Q: The target is a bacterial Rieske domain-containing protein, possibly just one domain of it: MSVQFPLTNLLPNRGVAALLPGDVQVAVFRTSDDRVYALSNIDPFSRAAVMSRGIVGDRDGVPVAVSPMHKNAFDLRTGVCVDDPEVSLAVFPVRVDAGMVMVGAP

The starting nanobody, numbered sequentially along its chain, is: QVQLVESGGGLVQAEGSLRLSCLVSGDDFGLYILGWYRQAPGKQREFVARITSGGKTKYADSVRGRFTISKDNSKKTLYLQMGSLQPEDTAVYYCRLYSSDDYWGQGTQVTVSS

Predicted starting complex, target first:
Amino acid sequence: MSVQFPLTNLLPNRGVAALLPGDVQVAVFRTSDDRVYALSNIDPFSRAAVMSRGIVGDRDGVPVAVSPMHKNAFDLRTGVCVDDPEVSLAVFPVRVDAGMVMVGAP
Amino acid sequence: QVQLVESGGGLVQAEGSLRLSCLVSGDDFGLYILGWYRQAPGKQREFVARITSGGKTKYADSVRGRFTISKDNSKKTLYLQMGSLQPEDTAVYYCRLYSSDDYWGQGTQVTVSS
Repeated sequence: MSVQFPLTNLLPNRGVAALLPGDVQVAVFRTSDDRVYALSNIDPFSRAAVMSRGIVGDRDGVPVAVSPMHKNAFDLRTGVCVDDPEVSLAVFPVRVDAGMVMVGAP
Repeated sequence: QVQLVESGGGLVQAEGSLRLSCLVSGDDFGLYILGWYRQAPGKQREFVARITSGGKTKYADSVRGRFTISKDNSKKTLYLQMGSLQPEDTAVYYCRLYSSDDYWGQGTQVTVSS
């Protein structure tokens, strides 16, 4: 129940879209400190599948992805919108092993 | 999994004070958004206060000026200092960690007698 791809496909401070079984779209991000995170690719405000094109950034030490549609920042660790904590994105398990990014169920 | 454990509830007379604590397991404590909610018998759970990772706070209108939310990152503990307590503050108080999965403590009872 997972998908994998080479880490070289995911540049620092960038995101890529990945598709899990069941047509579940995931945005996978790499921060400048080489940690990887996976969130739903669906922006909950616009309902568009755009989060992988978001800007990787920081808010008070919290790593975030900023949606291209509405500039909302989402905590990469928890999925929570930092300015509207009642709104969140689903968070997916992700890890790097032997140069491969592995995204999926726990 | 993150676990949250509230303590510090009890019986207090009106106009009294009480401090609630919530111990949060997890290495990222300082980066969480954390809050307090309460639920009186027969009522819906309602927002009380919230604190962001950067320390910005928000309060329900009913408690602003009387309650203070704070945290101690070294102790991984969230606090709610409650002053000028009134009987209508009687409720079970819950701490919350904001996340896509949302985490809640078990609650601690606060009872304010007149």

A: The structures and binding effects that follow are all computed, so they are plausible estimates from a model and not measurements.

Q: The first step is K56->R in the binder's CDR2, where the lysine has no lasting contact with the target. What happens?

A: Predicted affinity is lower, so the starting design remains the parent. The variant cannot be placed reliably, and the contacts offer no explanation.

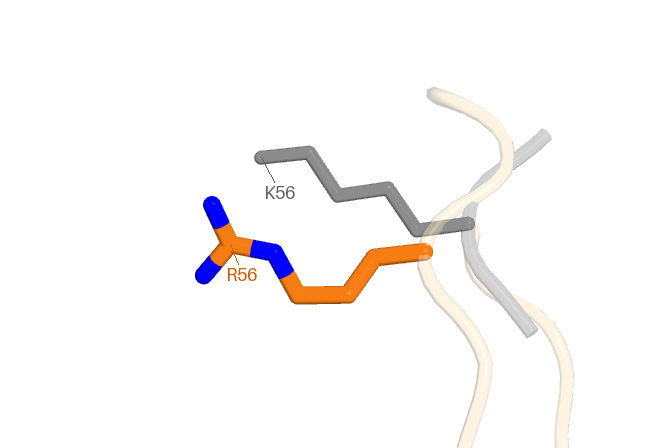
K56->R has no target residue near enough to draw; close-ups show old side chains in gray, new ones in orange and target residues in blue. Here and below, any dashes link polar atoms that lie close in one sampled model; the discussion ignores those that don't recur across predictions.

Q: What about D28->N + G54->D + Y98->H? Binder D28 in CDR1 forms a salt bridge with target R77, G54 in CDR2 grazes target D60, and Y98 in CDR3 rests on target V80 and P85.

A: This scores far below the parent, with no dependable binding geometry. Losing a charge pair, bringing two acids together and shrinking a ring could each contribute.

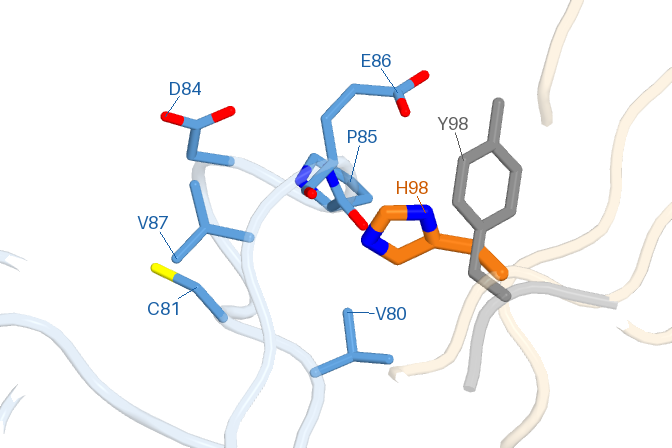
Y98->H, overlaid on the parent's pose, with target V80, P85 and E86.

Q: And Y98->F alone, at the ring lying against target V80 and P85?

A: It is expected to reduce affinity sharply, and the pose is uncertain. Phenylalanine lacks only the hydroxyl, so that group seems to matter, though the parent shows no hydrogen bond from it to the target.

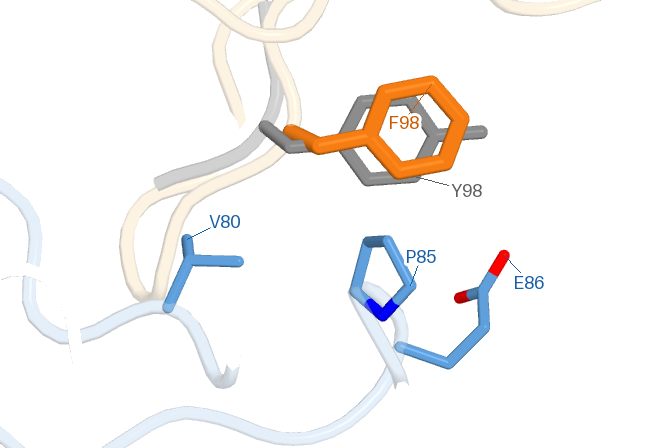
Y98->F, overlaid on the parent's pose, with target V80, P85 and E86.

Q: Next is L31->V in CDR1. The leucine touches target G61, V62 and R77, and makes a backbone hydrogen bond to R77.

A: Predicted affinity is lower, and no clear pose emerges. The shorter valine may not reach across that patch.

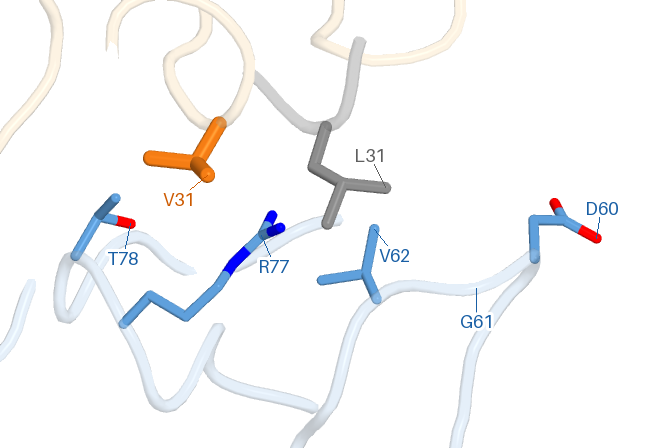
L31->V with target G61, V62 and R77.

Q: How does S100->K fare? This CDR3 serine hydrogen-bonds to the backbone of target T78 through both its own backbone and its side chain.

A: It scores far below the parent and leaves the placement in doubt. A long, charged side chain probably fits poorly where the backbones come so close.

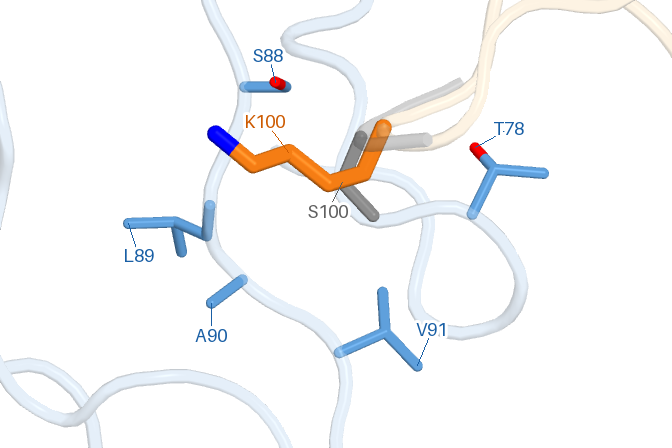
S100->K with target T78, S88 and A90.

Q: Take L31->Y + Y98->L + S100->V. On the target, the leucine meets G61, V62 and R77, the tyrosine V80 and P85, and the serine T78.

A: Predicted affinity is much lower, without a trustworthy pose. Three contact sites change at once, so no single edit can be blamed.

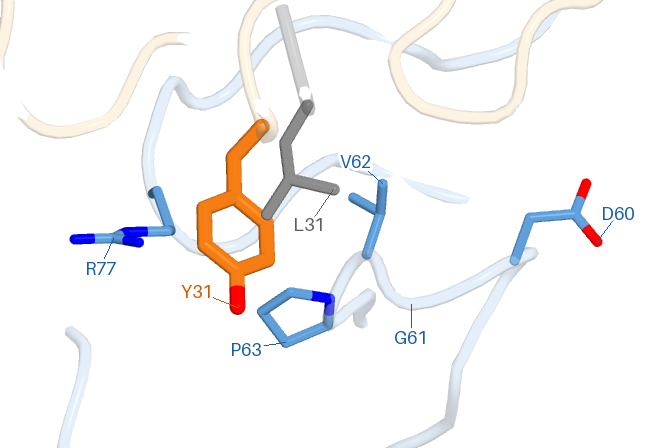
L31->Y with target G61, V62 and R77.

Q: What does S100->R do at the serine bonded to target T78?

A: A large reduction in affinity is expected, and the binding mode is unresolved. As with lysine, length or positive charge may be the trouble.

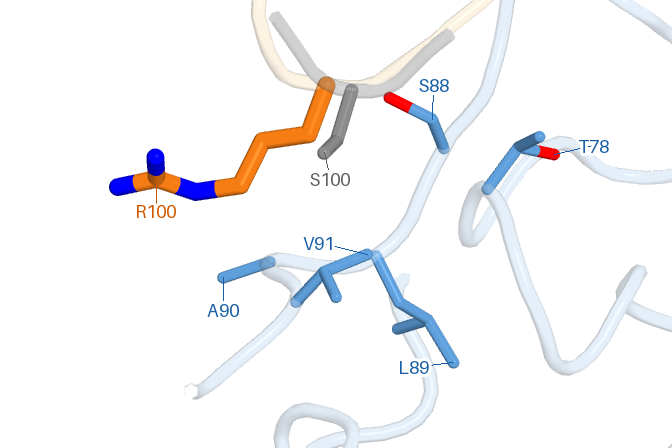
S100->R with target T78, S88 and A90.

Q: Now R96->W in CDR3, where the arginine forms a salt bridge with target E86.

A: The variant scores far below the parent and has no settled position. Tryptophan is bulky and cannot offset the glutamate's charge, which likely explains the loss.

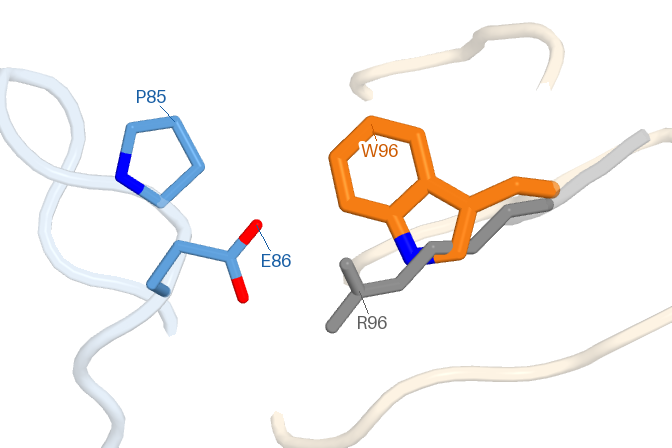
R96->W, overlaid on the parent's pose, with target P85 and E86.

Q: And R96->E + Y98->F + S100->N? These residues contact target E86, the V80 and P85 patch, and T78, respectively.

A: Predicted affinity is far lower, and the geometry is unreliable. Glutamate could repel target E86, but Y98->F is already costly by itself.

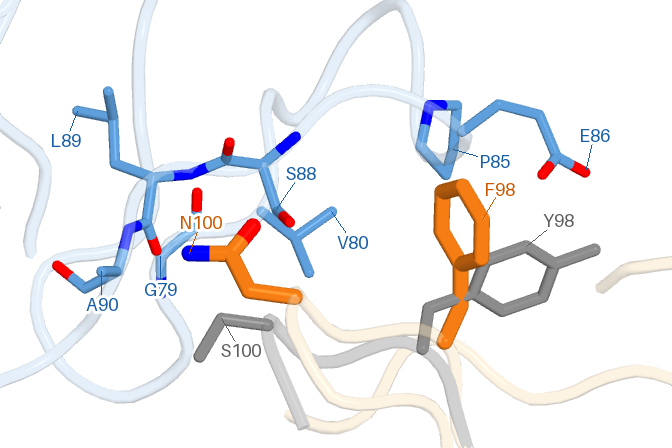
S100->N and Y98->F, overlaid on the parent's pose, with target V80, P85, S88 and A90.

Q: Consider D28->H + R50->S + S100->G. The aspartate pairs with target R77, R50 in CDR2 leans on target P85, and the serine bonds to target T78.

A: Together they are expected to reduce affinity greatly, with no convincing pose. A lost salt bridge, less packing and a looser CDR3 are all possible causes.

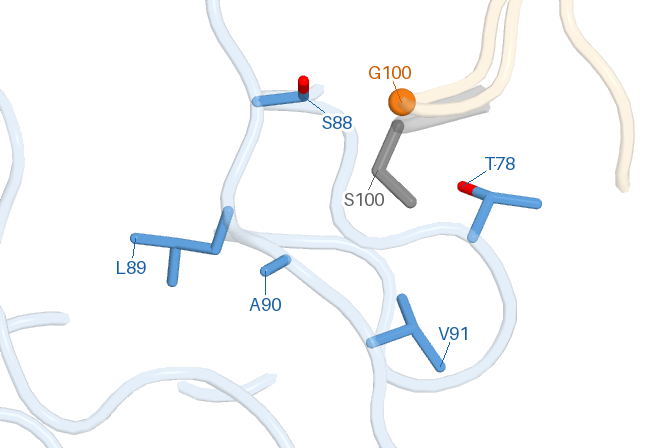
S100->G, overlaid on the parent's pose, with target T78, S88 and A90.

Q: What of S53->T + G54->S + Y98->F? In CDR2, S53 brushes target R59, D60 and V62, and G54 brushes D60, while Y98 covers V80 and P85.

A: The combination scores far below the parent, its placement unclear. Y98->F could account for that, so little is learned about the CDR2 edits.

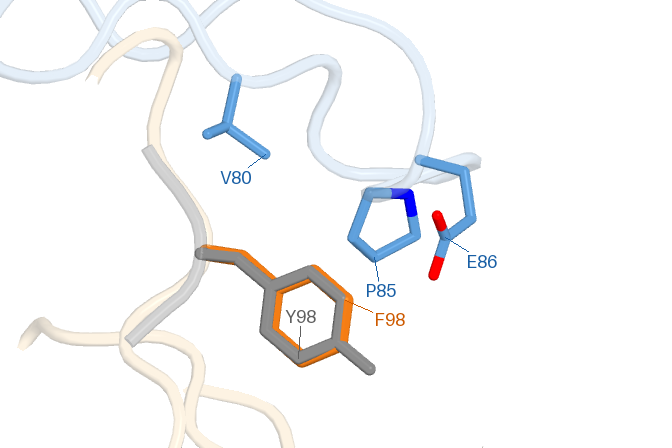
Y98->F with target V80, P85 and E86.

Q: Next comes S53->F + T57->I + D102->S. S53 only skims target R59, D60 and V62, and neither T57 in CDR2 nor D102 in CDR3 has a lasting contact.

A: Predicted affinity is higher, and this becomes the parent. F53 nestles against target R59, D60, V62 and V82, while I57 and S102 make no steady contact. Binder R50 gains a salt bridge to target E86. Meanwhile, binder D28 loses its bridge to R77, and L31 its packing against G61 and R77.

The ring probably fills a surface that serine hardly reaches, although no variant separates its effect from the other two edits.

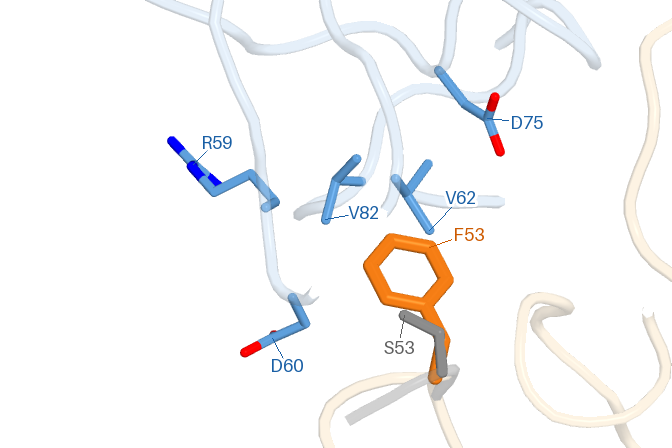
S53->F with target R59, D60, V62 and V82.

Q: What does Y98->F do in this parent, where the tyrosine still sits on target V80 and P85?

A: It scores far below the parent. The ring keeps both contacts, but the bridge from binder R50 to target E86 disappears and that from binder D28 to target R77 returns. The hydroxyl may help position the binder indirectly.

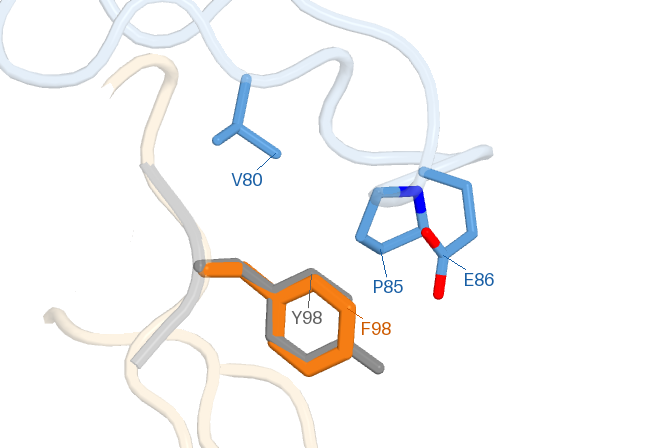
Y98->F with target V80, P85 and E86.

Q: And D28->Q, now that the aspartate only grazes target R77?

A: Predicted affinity is much lower. Q28 lies against R77 and hydrogen-bonds to it, and binder L31 regains target G61, so the contacts do not explain the drop. The negative charge might help even without a close salt bridge.

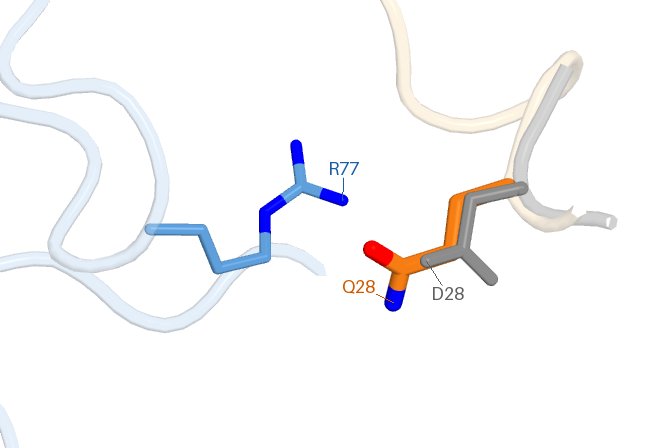
D28->Q with target R77.

Q: How about Y32->D + R96->K + S99->G? Y32 in CDR1 rests on target T78, R96 pairs with E86, and S99 in CDR3 lightly touches T78, V80 and S88.

A: This is expected to reduce affinity substantially, and the model finds no secure pose. Removing a ring, shortening the basic side chain and adding flexibility may each play a part.

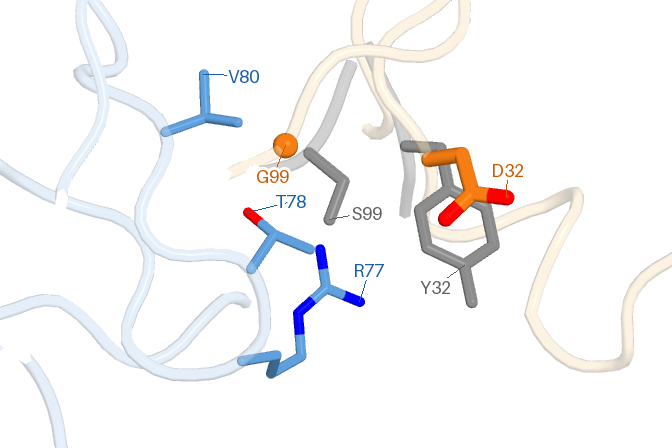
S99->G and Y32->D with target R77, T78 and V80.

Q: Then G30->S + F53->P + S100->P. G30 in CDR1 has no steady contact, F53 covers target R59, D60, V62 and V82, and S100 bonds backbone to backbone with T78.

A: It scores far below the parent. S30 still has no steady contact, P53 keeps only V62, and binder R50 loses its bridge to target E86. P100 touches target T78 and S88, but the hydrogen bond is gone, plausibly because proline has no backbone NH. Either proline could be responsible.

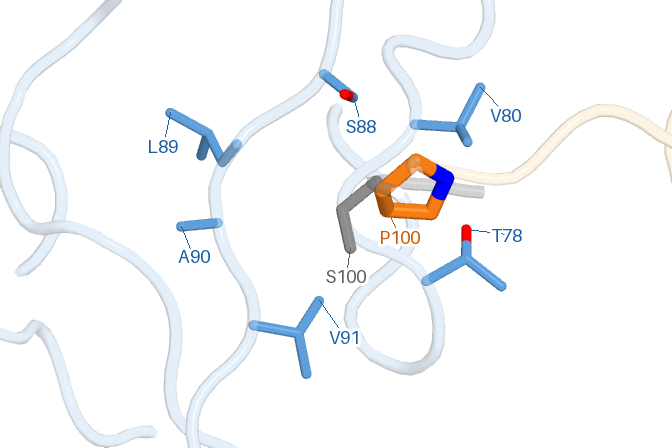
S100->P with target T78, S88 and A90.

Q: What follows from I33->T in CDR1, where isoleucine presses on target P85?

A: Predicted affinity is lower. Threonine still reaches P85, but a smaller, more polar side chain is presumably a poorer partner for its nonpolar ring.

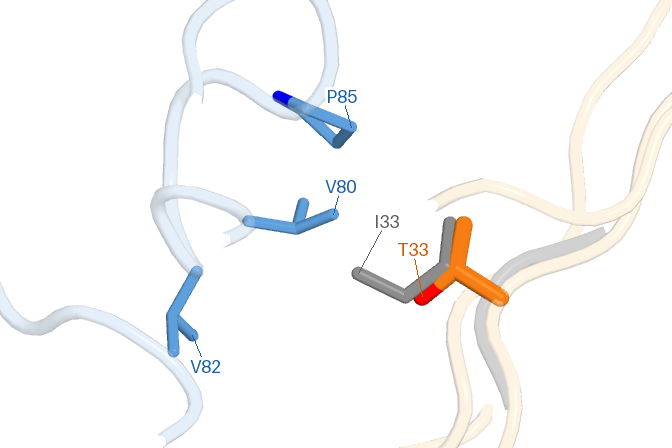
I33->T with target V80, V82 and P85.

Q: Next is D28->E + L31->I + R50->N. D28 skims target R77, L31 touches V62 and has a backbone hydrogen bond to R77, and R50 meets P85 and pairs with E86.

A: A steep fall in affinity is expected. E28 has no lasting contact, while I31 keeps the leucine's contacts and adds packing against R77. N50 hardly reaches P85 and loses the E86 bridge, a likely cause, though it is not tested alone.

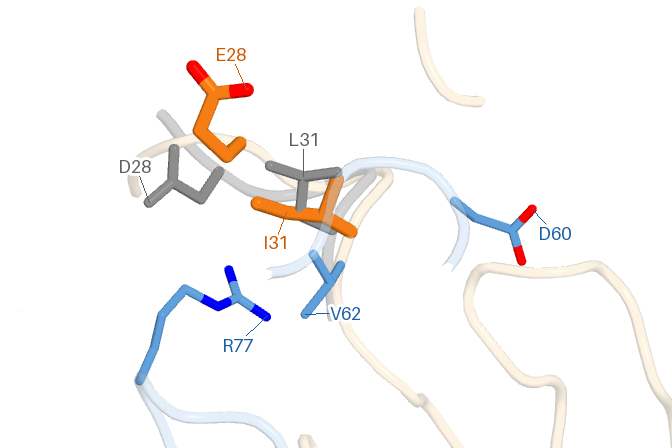
L31->I and D28->E with target D60, V62 and R77.

Q: And S99->F, at the CDR3 serine that just brushes target T78, V80 and S88?

A: It scores above the parent and is carried forward. F99 settles against T78, probably turning a glancing contact into useful nonpolar packing.

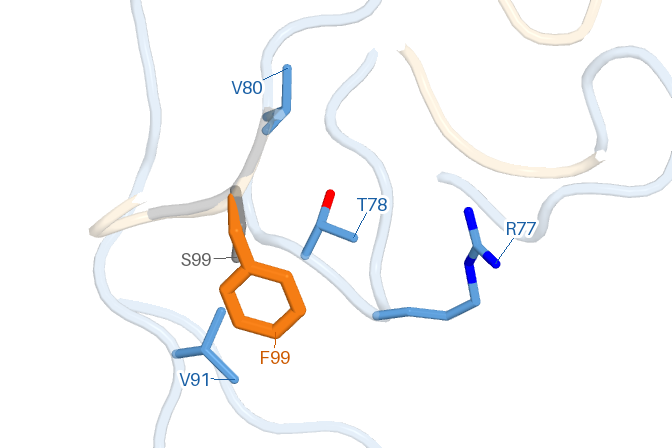
S99->F with target R77, T78, V80 and V91.

Q: Which design is best overall?

A: The one with S53->F + T57->I + S99->F + D102->S. It scores far above the start, though its predicted interface is only moderately certain: QVQLVESGGGLVQAEGSLRLSCLVSGDDFGLYILGWYRQAPGKQREFVARITFGGKIKYADSVRGRFTISKDNSKKTLYLQMGSLQPEDTAVYYCRLYFSDSYWGQGTQVTVSS

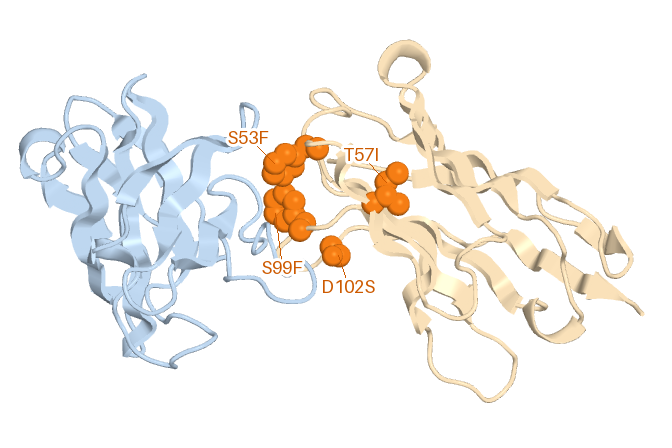
The final complex, with the target in pale blue, the binder in pale orange and side chains changed from the start as orange spheres.

Q: What does this target want from a binder?

A: The predictions favor aromatic and nonpolar packing, supported by polar bonds. Binder Y98 covers target V80 and P85 and needs its hydroxyl, and isoleucine suits position 33 beside P85. Binder Y32 and F99 lie against target T78, and L31 against V62. F53 spans target R59, D60, V62 and V82, though its benefit is seen only alongside other edits.

Target E86 favors arginines at binder positions 50 and 96, with a hydrogen bond from framework Y37. Serine suits binder position 100, where it bonds to the backbone of target T78 and touches A90.

The predictions argue against long basic residues at binder position 100, smaller side chains at 31 and 33, and giving up either arginine facing E86. They also favor keeping binder D28 and K56, despite their slight or absent contacts.